User: How does a small helical binder grip a surface made largely of polar and charged side chains, which water already solvates well? The target is adenylyl cyclase from Rhizoclosmatium globosum.

Target: MLPAHIMEQMELGVQPEPEQFNCVTLFFTDIFEFKKLVGAIPPVKILQLLNVLYTKFDEIIAKYPQLYKVETVSDTYMVAAGLSASQEKNNLEVAECTVQALRCCLELQRLVTSLDLREIVGDHNVMLRIGIHSGIINAGIIGTKMSRYCLFGDTVNTASRMCTTGEASRIQVSSQTIQVLGEDDSFEFEVRGDIEVKGKGKMRTYWLLD

Starting binder: NEELEKRLKELQKEYDRKDKEYMKYFNKADREHEKFTRSELKKLRKMQDEIAKVNKKILKAQWRLAQ

The two are predicted to dock like this:
Amino acid sequence: MLPAHIMEQMELGVQPEPEQFNCVTLFFTDIFEFKKLVGAIPPVKILQLLNVLYTKFDEIIAKYPQLYKVETVSDTYMVAAGLSASQEKNNLEVAECTVQALRCCLELQRLVTSLDLREIVGDHNVMLRIGIHSGIINAGIIGTKMSRYCLFGDTVNTASRMCTTGEASRIQVSSQTIQVLGEDDSFEFEVRGDIEVKGKGKMRTYWLLD
Amino acid sequence: NEELEKRLKELQKEYDRKDKEYMKYFNKADREHEKFTRSELKKLRKMQDEIAKVNKKILKAQWRLAQ
Repeated sequence: MLPAHIMEQMELGVQPEPEQFNCVTLFFTDIFEFKKLVGAIPPVKILQLLNVLYTKFDEIIAKYPQLYKVETVSDTYMVAAGLSASQEKNNLEVAECTVQALRCCLELQRLVTSLDLREIVGDHNVMLRIGIHSGIINAGIIGTKMSRYCLFGDTVNTASRMCTTGEASRIQVSSQTIQVLGEDDSFEFEVRGDIEVKGKGKMRTYWLLD
Repeated sequence: NEELEKRLKELQKEYDRKDKEYMKYFNKADREHEKFTRSELKKLRKMQDEIAKVNKKILKAQWRLAQ
């Protein structure tokens, strides 16, 4: 699925140039210990699980105008906040995009916690990890027949690390994302500690509290 | 396009250097205060702007090479 402004360019026969966004908030979700689950239940049930989750995730994402579903790969769901406009955003506009990302992440955790998935996964517990980071994003179209809108750069790798070093049923947020909020005080955070990110060194991270 | 490839390598080195300086300053400031000071925020934004300028040059060079 392509952003609206990219679709417009392609409908006019224009090859879109890669775009730089100076501050985008990205989040990734995955299923805690998904490999263990894959080994424990039939493959058709894994497909049913992901279909149920991603259908409901898509409904939640659709509520937030600044959020764009970038891609899904297996149990990983990737969303970007702040790709909707070609104009450079001021600090308040960037903060609003990030507010939407954080509110969305809280909703996703509440959703997964509240779902009754026993008919699909039996006694196994499905728990979501979420990681959030903000920074410069490069975006562009890849492919000729089945074009994909791809995000790339350091921010993508770091956001993915926020997810994979996270904990079940929690939302790990980098200091950079908290700084993007500026003076917004709608959210509460708890210091988690430092994590090692290759190429970046130690980074302080936080848990977003519900 | 040998010249463009050389420029891209130089730009990537500049990006890496600036990013390392940014991360070092960011981490130090983040550890010293519960909330960044006005002065720290101003410096962080300036460093981010410089990185963004270099990144834009890299992106343009990569696009030209791909054409």

Reply: It has to replace that water with well-placed hydrogen bonds and cover the available nonpolar surface. The structures here are models, and every verdict on binding is a prediction computed from them, with nothing measured.

User: What happens with leucine in place of Ala52 and phenylalanine in place of Leu59, in the binder's second helix?

Reply: The pair is predicted to impair binding severely. In the parent sequence, Ala52's backbone hydrogen-bonds to target Gln20, and Leu59 nestles among target Pro18, Glu19, Gln20, Asn138 and Phe152. The variant has no reliable docked structure; either larger side chain might cause crowding.

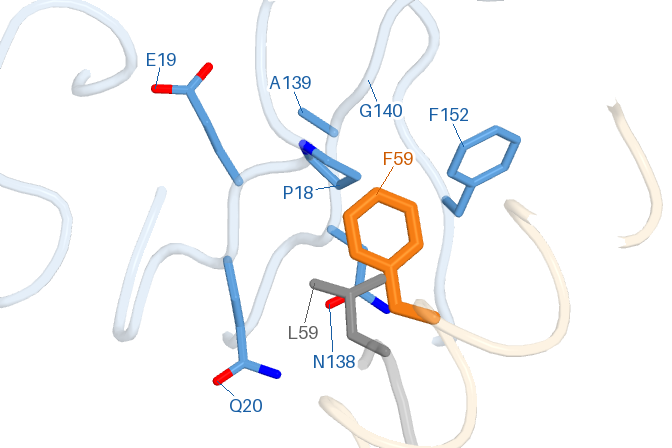
Phenylalanine in place of Leu59 near target Pro18, Asn138 and Phe152, with old side chain gray, new orange and target blue. The close-ups each come from a single predicted structure, whose polar contacts are dashed; only those that persist from model to model count as bonds in the text.

User: And asparagine in place of Gln48, in that helix?

Reply: It is predicted to impair binding greatly. Gln48 only grazes target Ile136, which hardly explains why the variant cannot be placed with confidence.

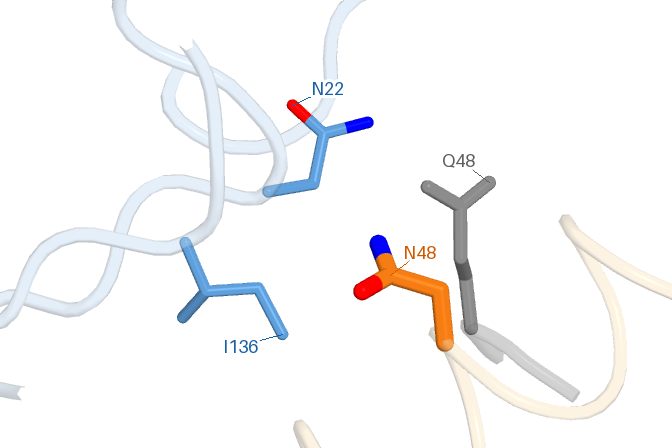
Asparagine in place of Gln48, with target Asn22 and Ile136.

User: What about arginine in place of Asn27, in the first helix, and serine in place of Arg45, in the second?

Reply: Together they are predicted to impair binding sharply, leaving no dependable pose. Asn27 hydrogen-bonds to the backbone of target Lys202, while Arg45 brushes target Asn91. Arginine may sit poorly among the target's lysines, but neither substitution is isolated.

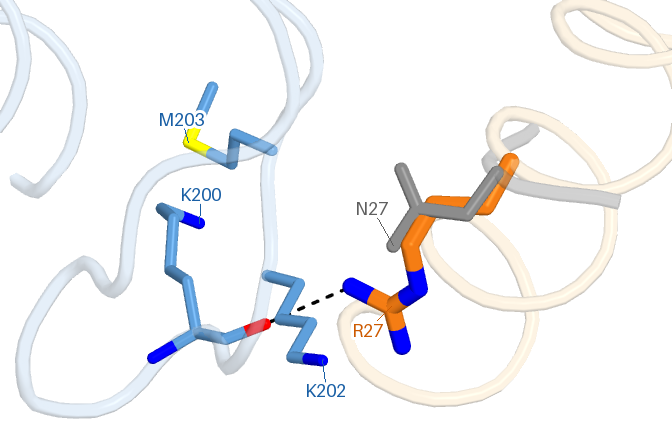
Arginine in place of Asn27, with target Lys200, Lys202 and Met203.

User: Lysine in place of Phe36, in the binder's loop?

Reply: This is predicted to impair binding badly. Phe36 rests against target Gln179, and a flexible, charged chain probably cannot replace its flat surface. The variant's placement is uncertain.

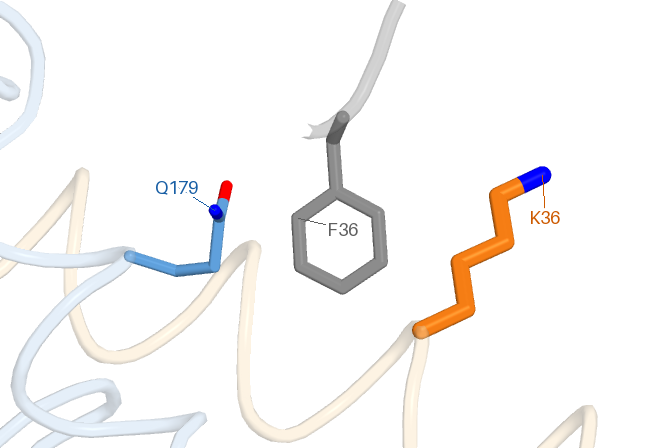
Lysine in place of Phe36 near target Gln179, overlaid on the parent's pose.

User: How about tyrosine in place of Phe26, in the first helix, with asparagine in place of Ile51, in the second?

Reply: The combination is predicted to impair binding. Phe26 covers target Ser175, Gln176 and Gln179; tyrosine adds hydrogen bonds to Ser175 and Gln176 but leaves Gln179. Asn51 largely gives up isoleucine's contact with target Ile136, and binder Tyr15 loses its hydrogen bond to target Asp154.

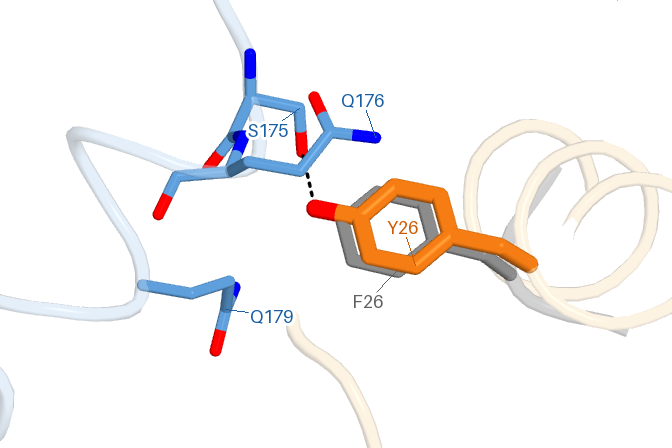
Tyrosine in place of Phe26, with target Ser175, Gln176 and Gln179.

User: And tyrosine in place of Phe26 alone?

Reply: Alone, it is predicted to impair binding severely, with no trustworthy pose. The added hydroxyl may be hard to accommodate against the target helix, though the contacts don't explain why the double variant suffers less.

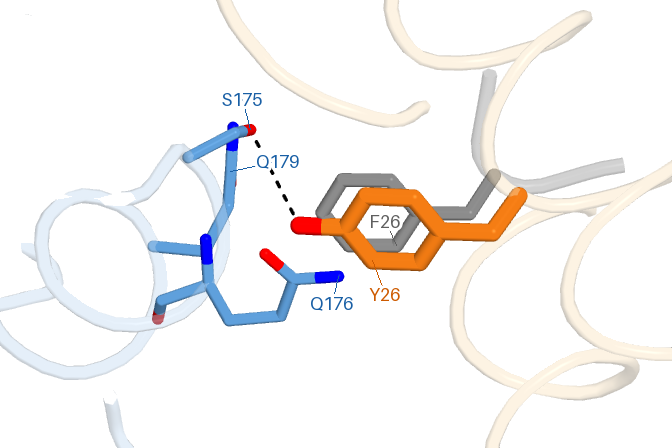
Tyrosine in place of Phe26 alone, beside target Ser175, Gln176 and Gln179.

User: What does asparagine in place of Leu41 do, early in the second helix?

Reply: It is predicted to improve binding, and this variant becomes the parent sequence. Both residues only skim target Gln179, so the contacts offer no explanation, although an amide plausibly suits this polar edge.

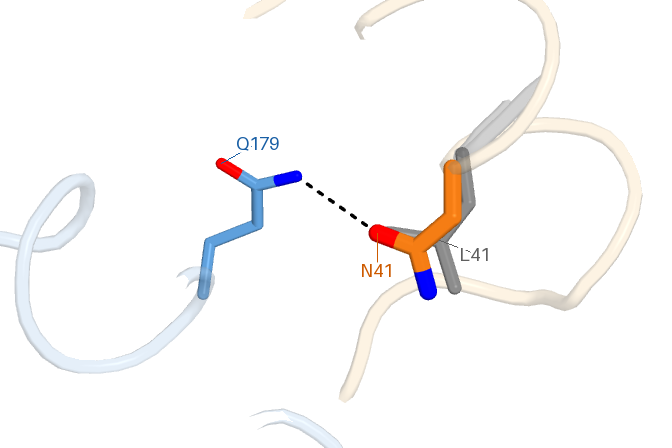
Asparagine in place of Leu41, with target Gln179.

User: Alanine in place of Leu44, a turn further along?

Reply: Predicted binding is essentially unchanged, so Leu44 stays. Its slight contact with target Gln179 disappears. Binder Gln48 settles against target Ile136 while binder Leu59 leaves target Pro18 and Glu19, shifts that may offset each other.

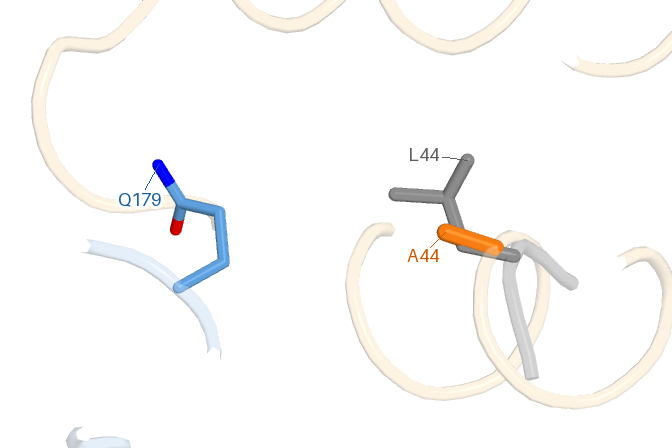
Alanine in place of Leu44, with target Gln179.

User: What about asparagine in place of Gln48 in the current parent sequence?

Reply: Here it is predicted to improve binding and is carried forward. Where glutamine grazes target Ile136 and Gln179, the shorter amide lies against Ile136 and hydrogen-bonds to the backbone of target Asn22. Binder Arg38 also gains a salt bridge to target Glu183. Only Asn41 distinguishes this variant from the earlier Asn48 one, so the benefit appears to depend on context.

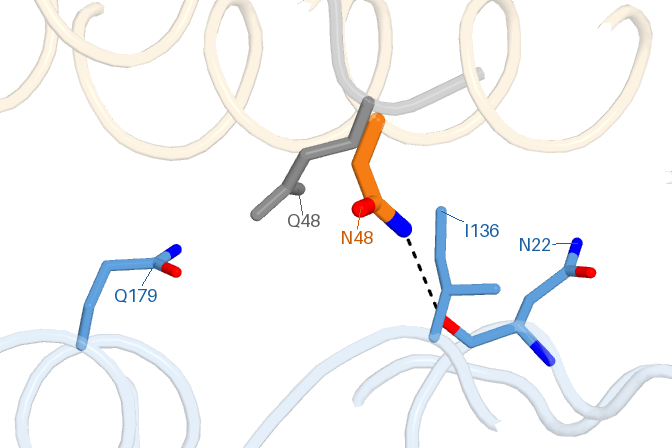
Asparagine in place of Gln48, with target Asn22, Ile136 and Gln179.

User: Valine in place of Phe26 and leucine in place of Asp30, both in the first helix?

Reply: Jointly they are predicted to improve binding, and both enter the parent sequence. Valine keeps only a light touch on target Ser175. Leucine drops aspartate's hydrogen bonds to target Ser175 and Tyr206 but still lies against target Arg204. Binder Arg31 loses both its salt bridge to target Asp194 and its repulsive proximity to Arg204.

Meanwhile, binder Tyr22, Phe36 and Ala52 gain contact with target Gln176, Ser175 and Ile136, respectively. Removing the ring may let the binder settle closer, but neither substitution can be credited alone.

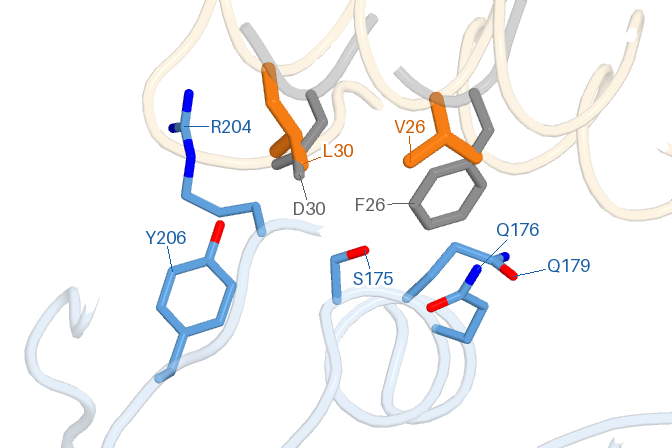
Valine in place of Phe26 and leucine in place of Asp30, with target Ser175, Gln176, Arg204 and Tyr206.

User: How does alanine in place of Leu44 fare in this background?

Reply: Now it is predicted to impair binding drastically, and no convincing pose emerges. In this parent sequence Leu44 sits firmly against target Gln179, so a formerly dispensable side chain seems to have become a support.

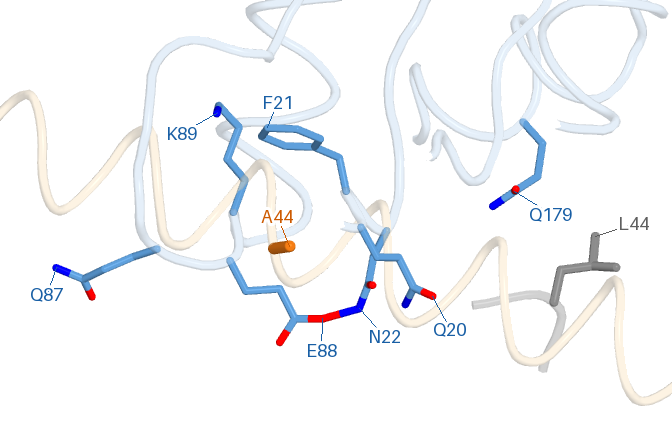
Alanine in place of Leu44, overlaid on the parent's pose, with target Gln20, Asn22, Lys89 and Gln179.

User: Tryptophan in place of Tyr15, in the first helix?

Reply: Binding is predicted to stay about level, and tyrosine remains. Its hydrogen bond to target Asp154 gives way to contact with the larger ring, apparently an even trade.

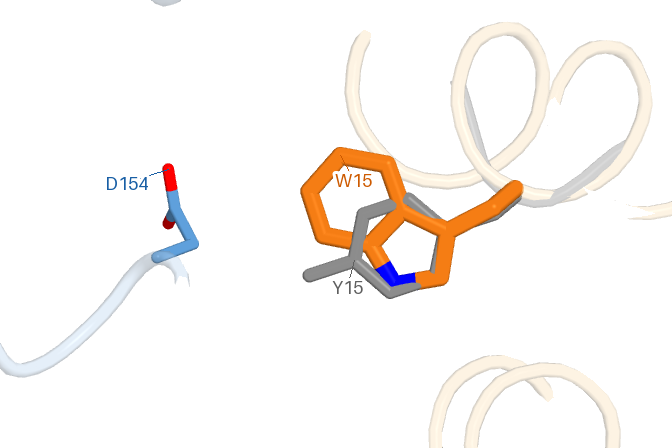
Tryptophan in place of Tyr15, with target Asp154.

User: Lysine in place of Arg38, near the start of the second helix?

Reply: No real change in binding is predicted, so arginine stays. Both lie against target Glu183 and form a salt bridge with it, suggesting either positive group serves.

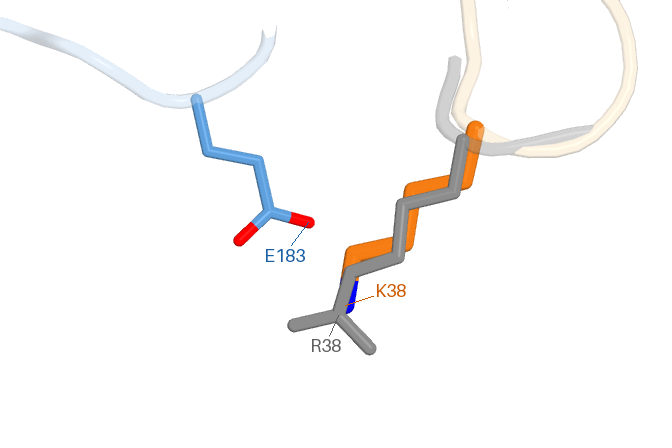
Lysine in place of Arg38, with target Glu183.

User: And lysine in place of Asp16, in the first helix?

Reply: The charge reversal leaves predicted binding much the same and is not kept. Neither residue makes lasting contact with the target.

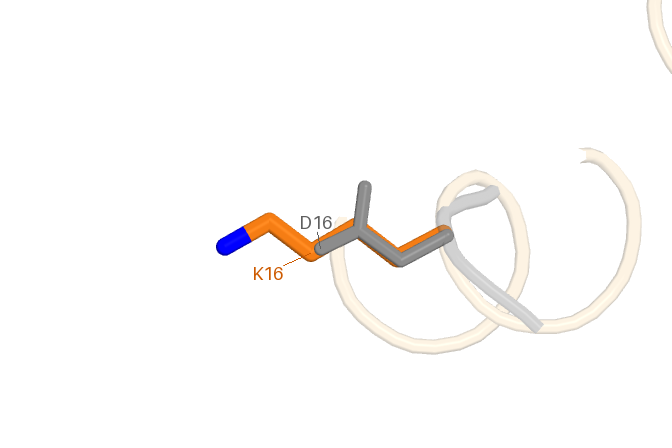
Lysine in place of Asp16, with no target residue close enough to show.

User: What about leucine in place of Asn41 with histidine in place of Asn48?

Reply: Predicted binding holds steady, and both asparagines stay. Asn41 by now hydrogen-bonds to target Gln179; leucine instead leans on Gln179 and Gly182. Histidine preserves the bond to target Asn22's backbone and the Ile136 contact, adding Gly135. Binder Tyr22 gains a hydrogen bond to Gln179, perhaps compensating, and binder Phe36 shifts from target Ser175 to Ile178.

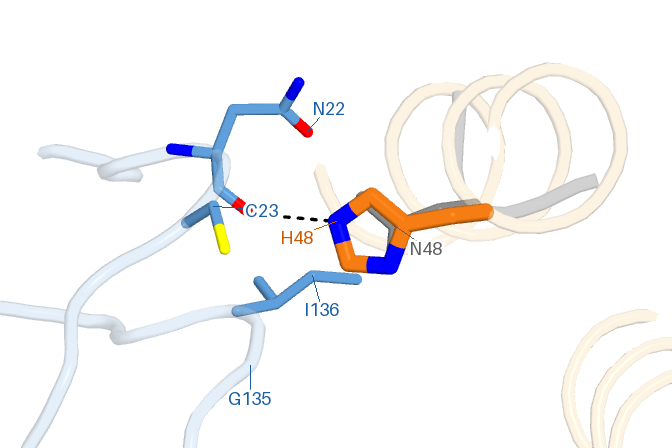
Histidine in place of Asn48, with target Asn22, Gly135 and Ile136.

User: Leucine in place of Ile51 and aspartate in place of Asn55, mid-way along the second helix?

Reply: These are predicted to impair binding. Leucine scarcely reaches target Ile136, and aspartate keeps hydrogen bonds to target Gln20 and Asn138 but fits less snugly against Gln20. Binder Asn41 and Lys56 lose their bonds to target Gln179 and Gln20, and binder Leu59 leaves target Glu19. Altered shape or added charge could be responsible.

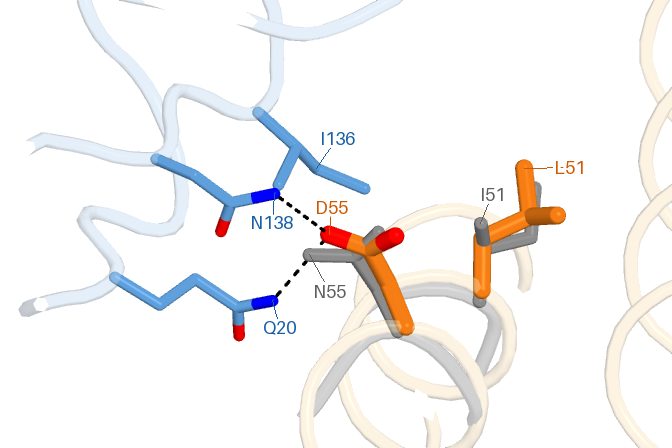
Leucine in place of Ile51 and aspartate in place of Asn55, with target Gln20, Ile136 and Asn138.

User: Tyrosine in place of Leu59 and phenylalanine in place of Trp63, toward that helix's end?

Reply: The pair is predicted to impair binding heavily, with no credible docking. Leu59 fits among target Pro18, Glu19, Asn138 and Phe152, while Trp63 covers target Gln15 through Pro18. Tyrosine may be too bulky, or phenylalanine too small.

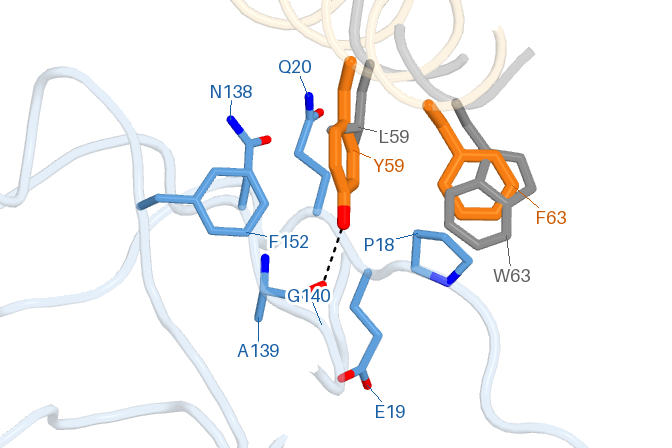
Tyrosine in place of Leu59 and phenylalanine in place of Trp63, with target Pro18, Glu19, Asn138 and Phe152.

User: Glutamate in place of Asp19, in the first helix?

Reply: It is predicted to impair binding. The salt bridge to target Lys200 survives and the close approach to negatively charged target Asp154 ends, but binder Leu59 loses contact with target Glu19. The longer chain may shift the binder slightly.

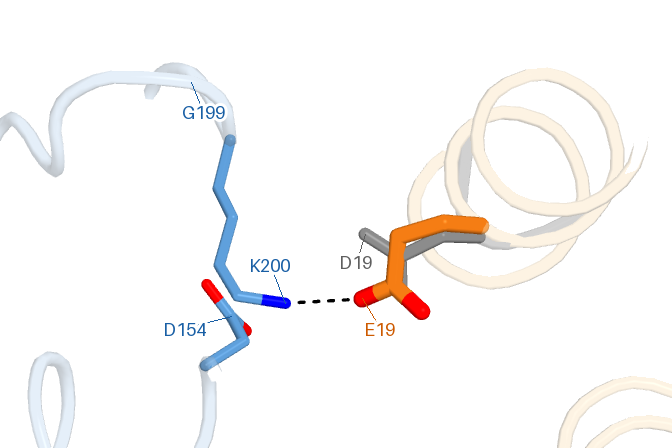
Glutamate in place of Asp19, with target Asp154, Gly199 and Lys200.

User: Which design is best overall, and what does this target want?

Reply: The parent sequence carrying Val26, Leu30, Asn41 and Asn48 is predicted to bind far better than the start, with a confidently modelled interface.

Best design: NEELEKRLKELQKEYDRKDKEYMKYVNKALREHEKFTRSENKKLRKMNDEIAKVNKKILKAQWRLAQ

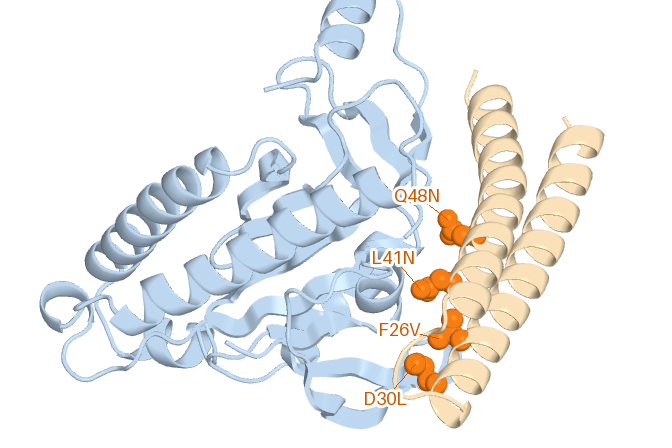
The whole complex, target pale blue and binder pale orange, with side chains that differ from the start as orange spheres.

On the binder's second helix, the predictions favor Leu59 beside target Phe152, broad Trp63 over the target's proline-rich loop, and Ile51 against target Ile136. Hydrogen bonds come from neutral Asn55 to target Gln20 and Asn138, and from Asn48 to target Asn22's backbone. Binder Phe36 and Leu44 supply nonpolar bulk around target Gln179, with Asn41 as a polar partner.

On the first helix, they favor Val26 paired with Leu30, Asn27 at target Lys202's backbone, and an aromatic ring at position 15. Short, acidic Asp19 meets target Lys200, while on the other helix either arginine or lysine at 38 meets target Glu183.

They disfavor tyrosine at binder position 26, lysine at 36, glutamate at 19 and, in the best design, alanine at 44. Aromatics at 59 and replacements for Ile51 also fare poorly, though only seen alongside other substitutions. As positions 44 and 48 show, a substitution's predicted effect can change with the rest of the binder.